The target was a transcriptional regulator of the Lrp/AsnC family. Its binding site consisted of a β-strand, a neighbouring helix and nearby loops.

Target sequence: MISGTLDDIDREILAALTADARVPLVAIAARVHLSRNAVKQRMERMERDGVIAGYTVVPGAAAARGVTAIVMVYRSDRMRDDRVIATLRGIPEVVRCDVLSGEYDLFVTLHAATMDRIGQIWEQVAAIPGVADTVTAVSLTRAIDRS

Starting minibinder sequence: RLTRREARREQIAYMRSRGLVEIVVRANENGEPDVAFFAFRRKAFEGFSWDELVSIFEEAIEELREELEQ

Predicted starting complex, target first:
Amino acid sequence: MISGTLDDIDREILAALTADARVPLVAIAARVHLSRNAVKQRMERMERDGVIAGYTVVPGAAAARGVTAIVMVYRSDRMRDDRVIATLRGIPEVVRCDVLSGEYDLFVTLHAATMDRIGQIWEQVAAIPGVADTVTAVSLTRAIDRS
Amino acid sequence: RLTRREARREQIAYMRSRGLVEIVVRANENGEPDVAFFAFRRKAFEGFSWDELVSIFEEAIEELREELEQ
């Protein structure tokens, strides 16, 4: 019994669900050359084992209003400065912070309700001791009222 | 002598030509404006408030949208 270890069929099922969580069982079954019931049993096992933690909704542009920004943070020459990451952790709009190299760059993803809030965070981040510079990219929604 | 708006447009064109800001408007598969963003390095814009930067960049985005619709 290879319980707790994913085989190639399990990984293919995961890939299909990751691409489209509403993919019909019959489509997965055809893809992996198993019966629908065999696919279902594999999915249920993966859910029980925590391989699939759950399912979620990605809101569309019409339902998800807000501003997305990416802030690249350039830290000063110090080897490590926990204050920058600790400060970011306290900002609810920071939905992701990746360390691109050990002590060099942070890739910060922001999601905020308003452009003004992005600006507040932009100023706050620049003021953190250890931040040498930032590169900020702001994505504007397609639904612009003044068009 | 340039108006304030004309001077701002020249400033933006200069900044883009020097790579100080990236301003992008992209069309979707139907040719309609679909994606707009701006990207900039903070040190290139010392002395600017966030509101000033956003006003400048949104104005440039709107101009680019109008060009796409032509």

The 70-residue binder laid its second strand alongside the target's strand, with backbone hydrogen bonds to target Thr136, Val138 and Leu140. Its second helix, notably Trp50, rested against the target helix from Met115 to Trp122. Each mutant carried two replacements in the parent, meaning the best binder so far. All structures and binding effects were computed, and would need experiments to confirm them.

## Mutant 1

The p.Ile12Ala/p.Ala39Met mutant was predicted to associate with the target more readily than the parent. On the pairing strand, Ala39 had contacted target Ala137, and the longer methionine also reached Val135. Position 12, in the first helix, made no lasting target contact. Extra nonpolar burial was the likely benefit, although neither replacement was tested alone. Both were carried forward.

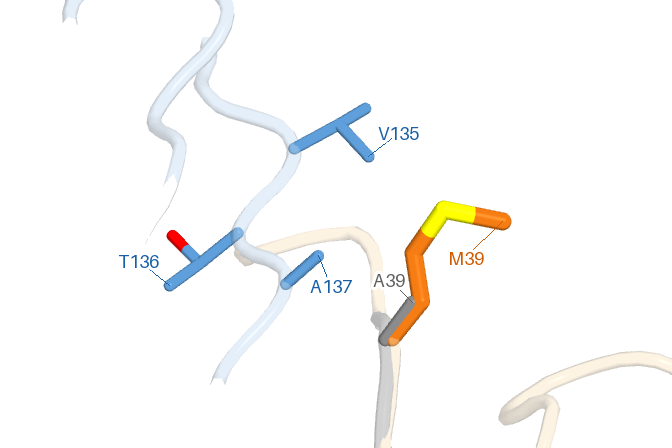
Binder p.Ala39Met (old side chain gray, new orange) beside target Val135, Thr136 and Ala137 (blue). Dashes in these pictures mark polar contacts in a single prediction; some don't hold up in repeat predictions, and the text doesn't count them.

## Mutant 2

Given p.Phe37Val/p.Phe38Ala, predicted binding dropped. Strand position 37 only grazed the target either way. Ala38 kept the backbone hydrogen bond to target Val138 but lost the ring's packing against Val138 and Leu140, probably exposing hydrophobic surface. The parent was retained.

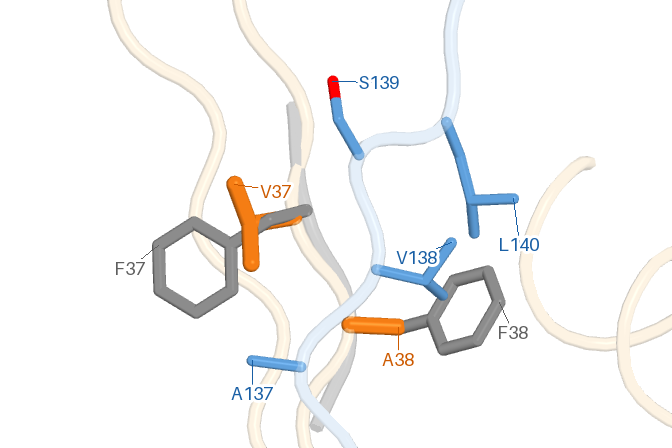
Binder p.Phe37Val/p.Phe38Ala along target Ala137 to Leu140.

## Mutant 3

The computed verdict on p.Ala36Val/p.Arg42Gln was greatly reduced binding. Val36 kept its backbone bond to target Leu140 but lost alanine's packing there. In the loop after the strand, neutral Gln42 gained a hydrogen bond to target Thr134 while giving up arginine's salt bridge to Glu123 and contact with Trp122, plausibly a poor exchange. Neither replacement was kept.

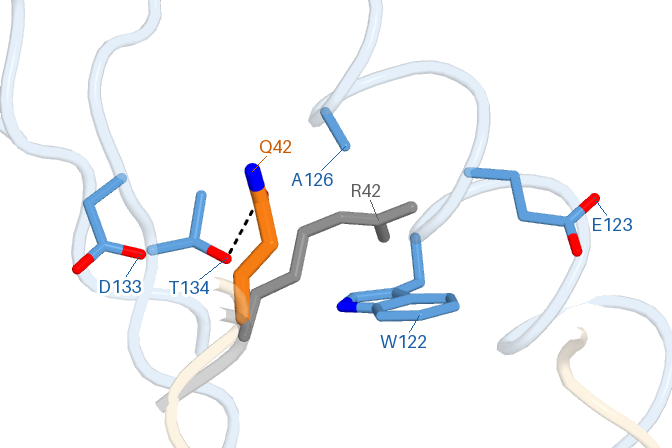
Binder p.Arg42Gln near target Trp122, Glu123, Ala126 and Thr134.

## Mutant 4

The p.Asp34Glu/p.Val35Ser mutant's predicted affinity increased. At the start of the pairing strand, Glu34 brushed target Thr141 as well as Arg142, and Ser35 lightly touched Leu140 and Thr141, where valine had made no stable contact. Such faint contacts did not clearly explain the gain. This mutant became the parent.

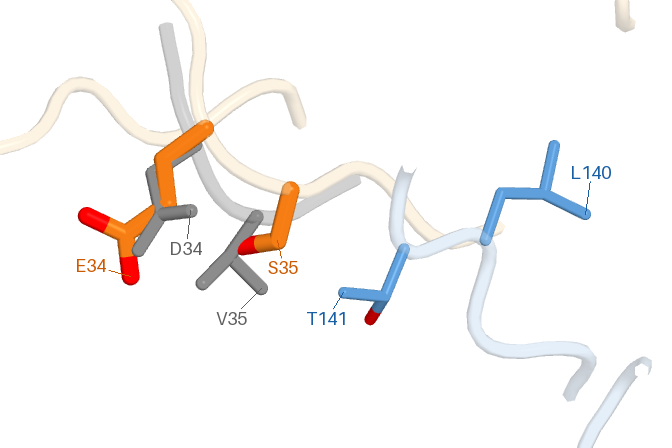
Binder p.Asp34Glu/p.Val35Ser beside target Leu140 and Thr141.

## Mutant 5

The p.Phe57Leu/p.Ile61Val mutant was modelled as associating far less readily than the parent. Both second-helix side chains shrank. Position 57 stayed off the target and Val61 settled against target Leu140, but binder Leu53 lost its contact with target Trp122. The smaller residues may have changed how the helix sat. The parent stood.

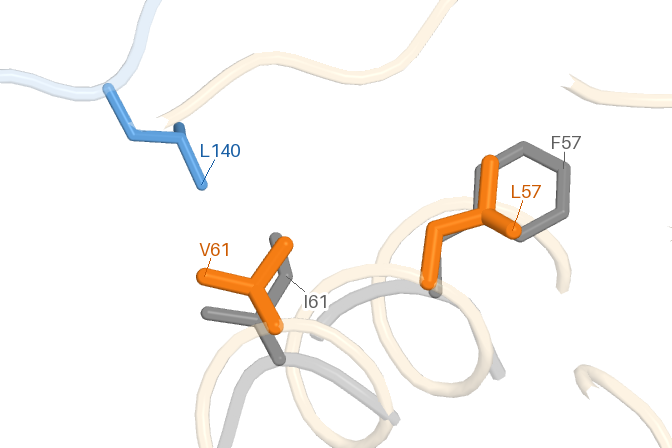
Binder p.Phe57Leu/p.Ile61Val with target Leu140.

## Mutant 6

With p.Phe38Ala/p.Phe57Leu, expected binding dropped sharply. In this parent, Phe38 covered target Met115, Val138 and Leu140, bridging helix and strand. Alanine lost all that packing, while Leu57 merely skimmed Leu140. Binder Ile61 gained contact with Leu140, apparently too little to compensate, and the mutant was discarded.

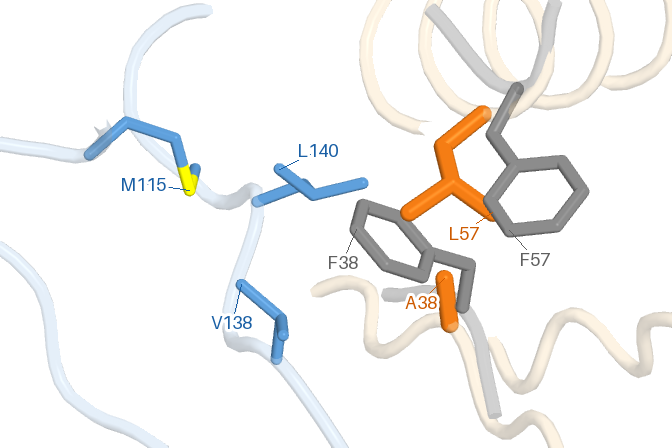
Binder p.Phe38Ala/p.Phe57Leu near target Met115, Val138 and Leu140.

## Mutant 7

The prediction for p.Phe37Val/p.Ser55Leu was much weaker binding. Val37 rested on target Ser139, which phenylalanine had only grazed, and helix position 55 stayed clear of the target. However, neighbouring Phe38 lost its packing on target Val138, suggesting an indirect cost. The parent was unchanged.

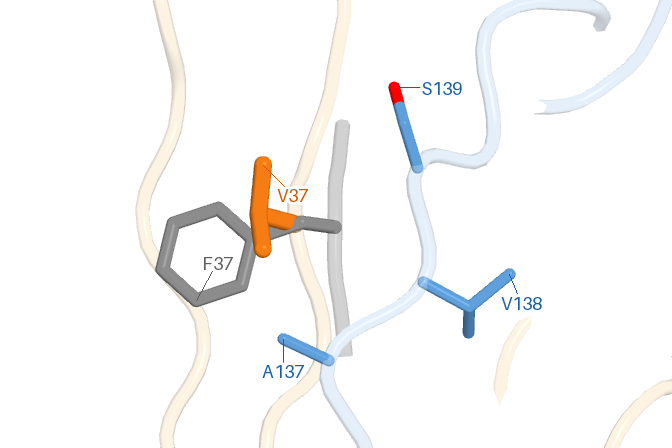
Binder p.Phe37Val beside target Ala137, Val138 and Ser139.

## Mutant 8

The modelled affinity of p.Pro33Val/p.Phe38Ala decreased. Loop position 33 had no persistent target contact with either residue. Ala38 again preserved only the backbone bond to target Val138, making the missing ring the likelier cause. Neither replacement was adopted.

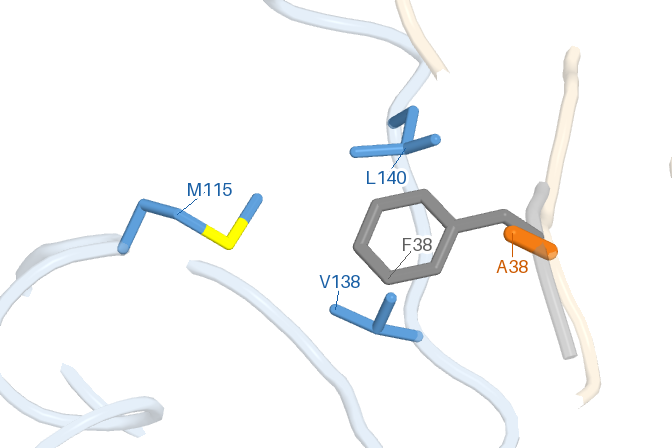
Binder p.Phe38Ala facing target Met115, Val138 and Leu140.

## Mutant 9

The p.Arg1Gly/p.Phe37Val mutant was predicted to associate much less readily, and was set aside. The binder's first residue stayed away from the interface, and position 37 remained marginal. As in mutant 7, Phe38 stopped packing against target Val138, so Phe37 may have helped to position its neighbour.

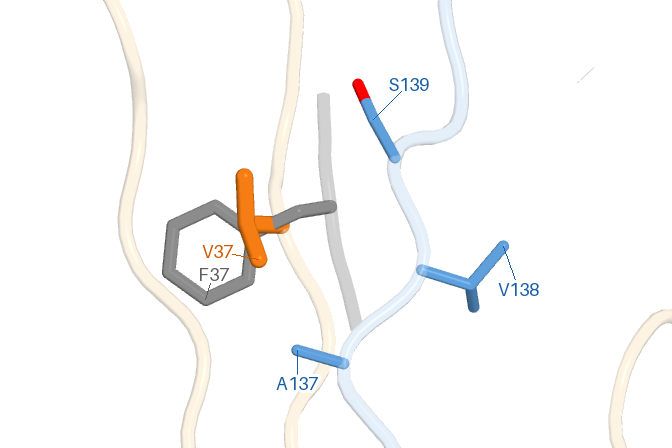
Binder p.Phe37Val along target Ala137 to Ser139.

## Mutant 10

Given p.Phe38Ala/p.Arg65Ala, computed binding fell. Ala65 removed a positive charge from beside target Arg142, and the binder's second helix gained contacts with target Leu140, Ala143 and Ile144. Any benefit apparently failed to offset the lost Phe38 packing, and the parent remained.

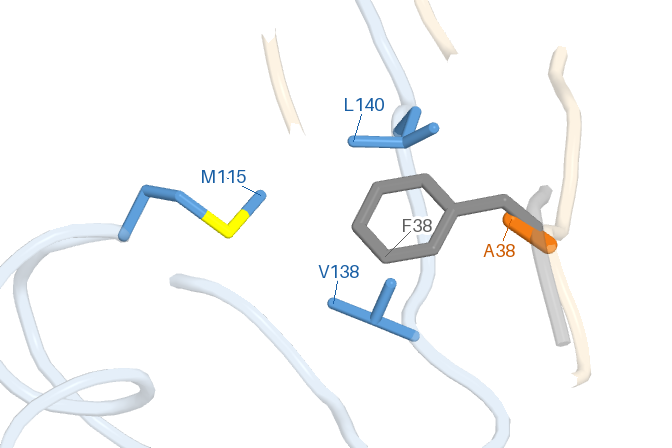
Binder p.Phe38Ala with target Met115, Val138 and Leu140.

## Mutant 11

The modelled verdict on p.Met15Ala/p.Phe38Ala was reduced binding. Position 15, in the first helix, lay outside the interface before and after. Ala38 once more left the target's hydrophobic patch without the ring that had covered it. The pair was not kept.

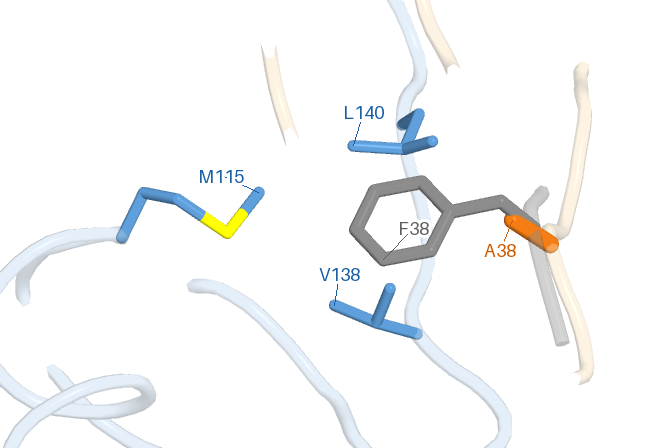
Binder p.Phe38Ala opposite target Met115, Val138 and Leu140.

## Mutant 12

Predicted affinity also decreased when p.Phe37Val/p.Phe38Ala was repeated in the newer parent. Val37 now lay against target Ala137, but this seemed no substitute for Phe38's reach across Met115, Val138 and Leu140. The parent was retained.

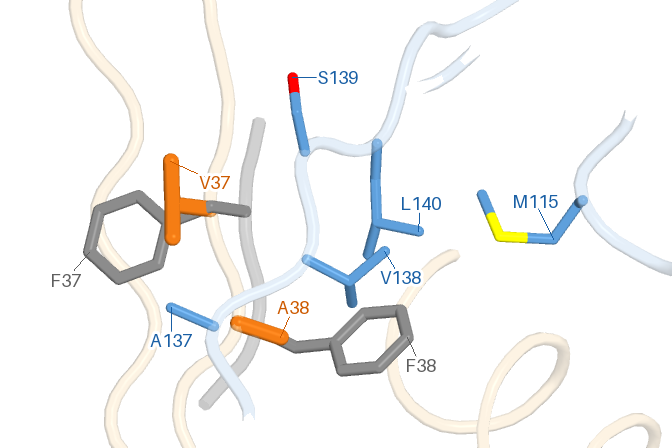
Binder p.Phe37Val/p.Phe38Ala near target Met115 and Ala137 to Leu140.

## Mutant 13

The p.Ala36Gly/p.Phe38Met mutant was expected to associate far less readily than the parent. Both positions kept their backbone bonds, but Met38 packed only against target Leu140, losing Met115 and Val138. Glycine may also have loosened the strand, since it allows greater backbone freedom. Both replacements were dropped.

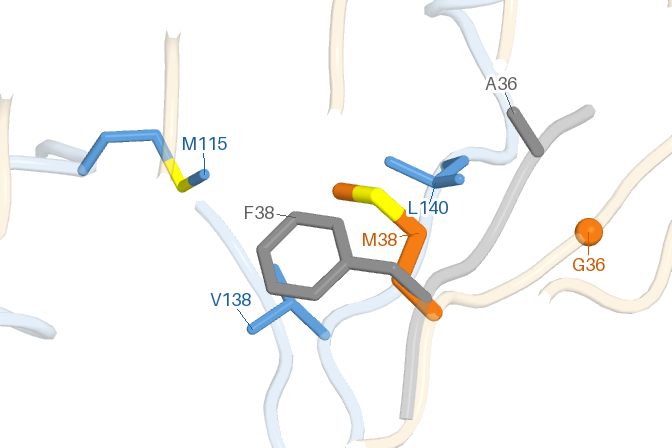
Binder p.Ala36Gly/p.Phe38Met beside target Met115, Val138 and Leu140.

## Mutant 14

With p.Glu34Asp/p.Arg41Tyr, predicted binding fell steeply. Strand residue Arg41 had formed salt bridges with target Glu103 and Asp133 and a hydrogen bond to Tyr104, whereas Glu34 was peripheral. Tyrosine lacked the charge for those bridges, a plausible cause, but the mutant could not be placed reliably on the target, so its contacts were unknown. The parent stood.

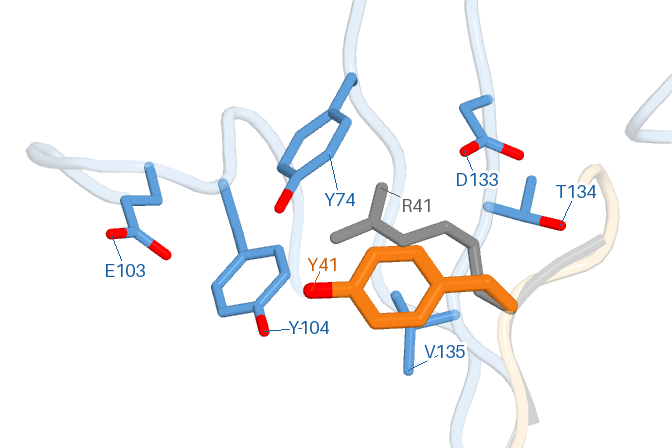
Binder p.Arg41Tyr among target Tyr74, Glu103, Tyr104 and Asp133.

## Mutant 15

The computed result for p.Phe38Val/p.Arg42Asn was greatly reduced binding. Of phenylalanine's packing partners, Val38 retained only target Leu140. Asn42 hydrogen-bonded to target Trp122 but lost the Glu123 salt bridge and the Ala126 contact. Either replacement could have contributed, and neither was kept.

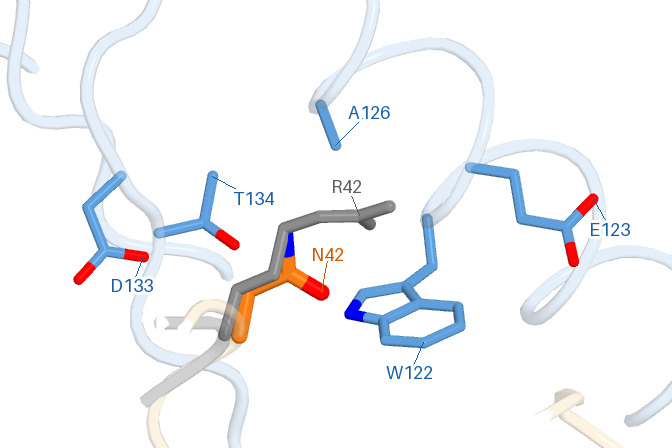
Binder p.Arg42Asn near target Trp122, Glu123, Ala126 and Thr134.

## Mutant 16

The p.Phe40Tyr/p.Lys43Asn mutant's predicted affinity decreased greatly. Strand residue Phe40 had nestled against target Trp122 and Thr136, and loop residue Lys43 against Asp133. Burying a new hydroxyl may have been costly, but no dependable bound arrangement emerged to support that explanation. The mutant was discarded.

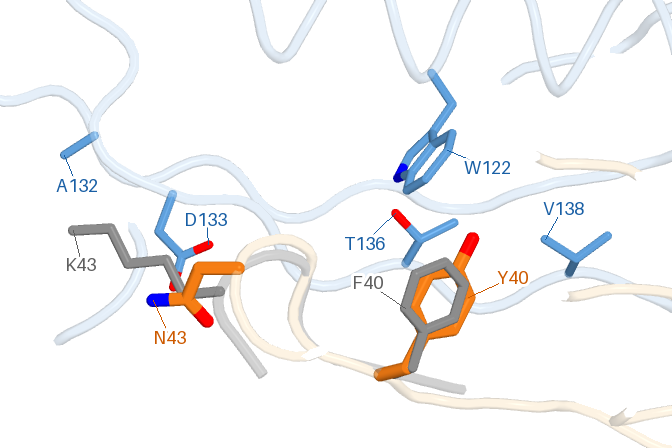
Binder p.Phe40Tyr/p.Lys43Asn with target Trp122, Asp133 and Thr136.

## Mutant 17

The p.Phe38Met/p.Glu62Asp mutant was predicted to associate far less readily than the parent. Met38 contacted target Val138 and Leu140 but missed Met115. In the second helix, the shorter Asp62 kept glutamate's charge yet lost its salt bridge to target Arg142, suggesting that reach mattered. The parent was kept.

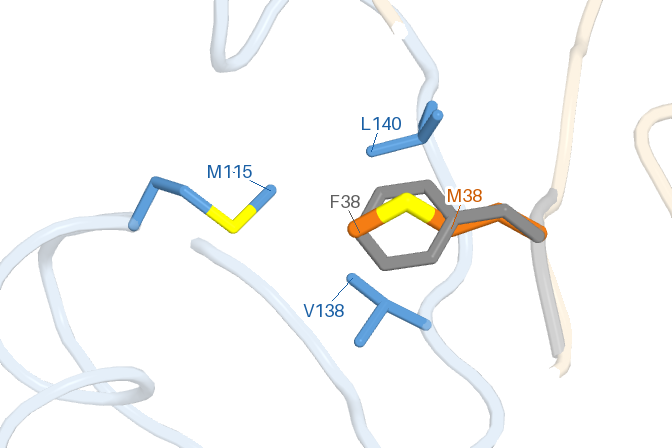
Binder p.Phe38Met facing target Met115, Val138 and Leu140.

## The resulting binder

The best design was mutant 4, carrying p.Ile12Ala/p.Asp34Glu/p.Val35Ser/p.Ala39Met. It was predicted to bind far better than the starting binder, with a confidently modelled interface.

Final sequence: RLTRREARREQAAYMRSRGLVEIVVRANENGEPESAFFMFRRKAFEGFSWDELVSIFEEAIEELREELEQ

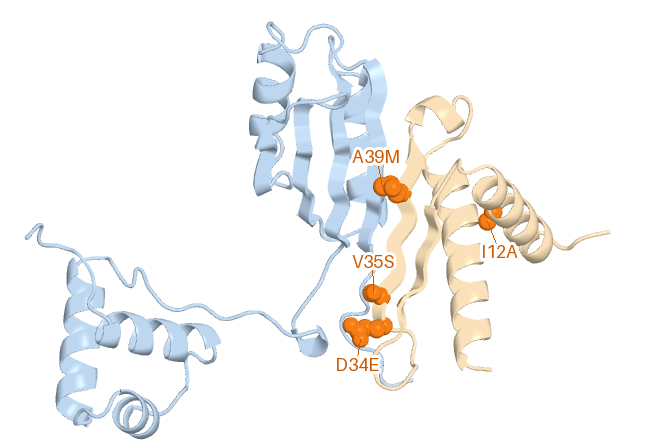
The final complex, with the target pale blue, the binder pale orange and the replaced side chains as orange spheres.

The predictions favored a binder that paired its backbone with the target's strand and covered the adjacent nonpolar surface. Binder Phe38 spanned target Met115, Val138 and Leu140, Met39 covered Val135 and Ala137, and Phe40, Trp50 and Leu53 gathered around target Trp122. Long charged side chains bordered this core: binder Arg41 met target Glu103 and Asp133, Arg42 met target Glu123, and Glu62 met target Arg142. Glu34 and Ser35 were favored together at the strand's start.

Because replacements came in pairs, preferences at single positions remained inferences. The predictions argued against smaller or more flexible residues at binder position 38, neutral residues at 41 or 42, and tyrosine at 40 combined with asparagine at 43. They also favored keeping Ala36, Phe37, Phe57 and Ile61, whose side chains touched the target little or not at all but may have held the interface in shape.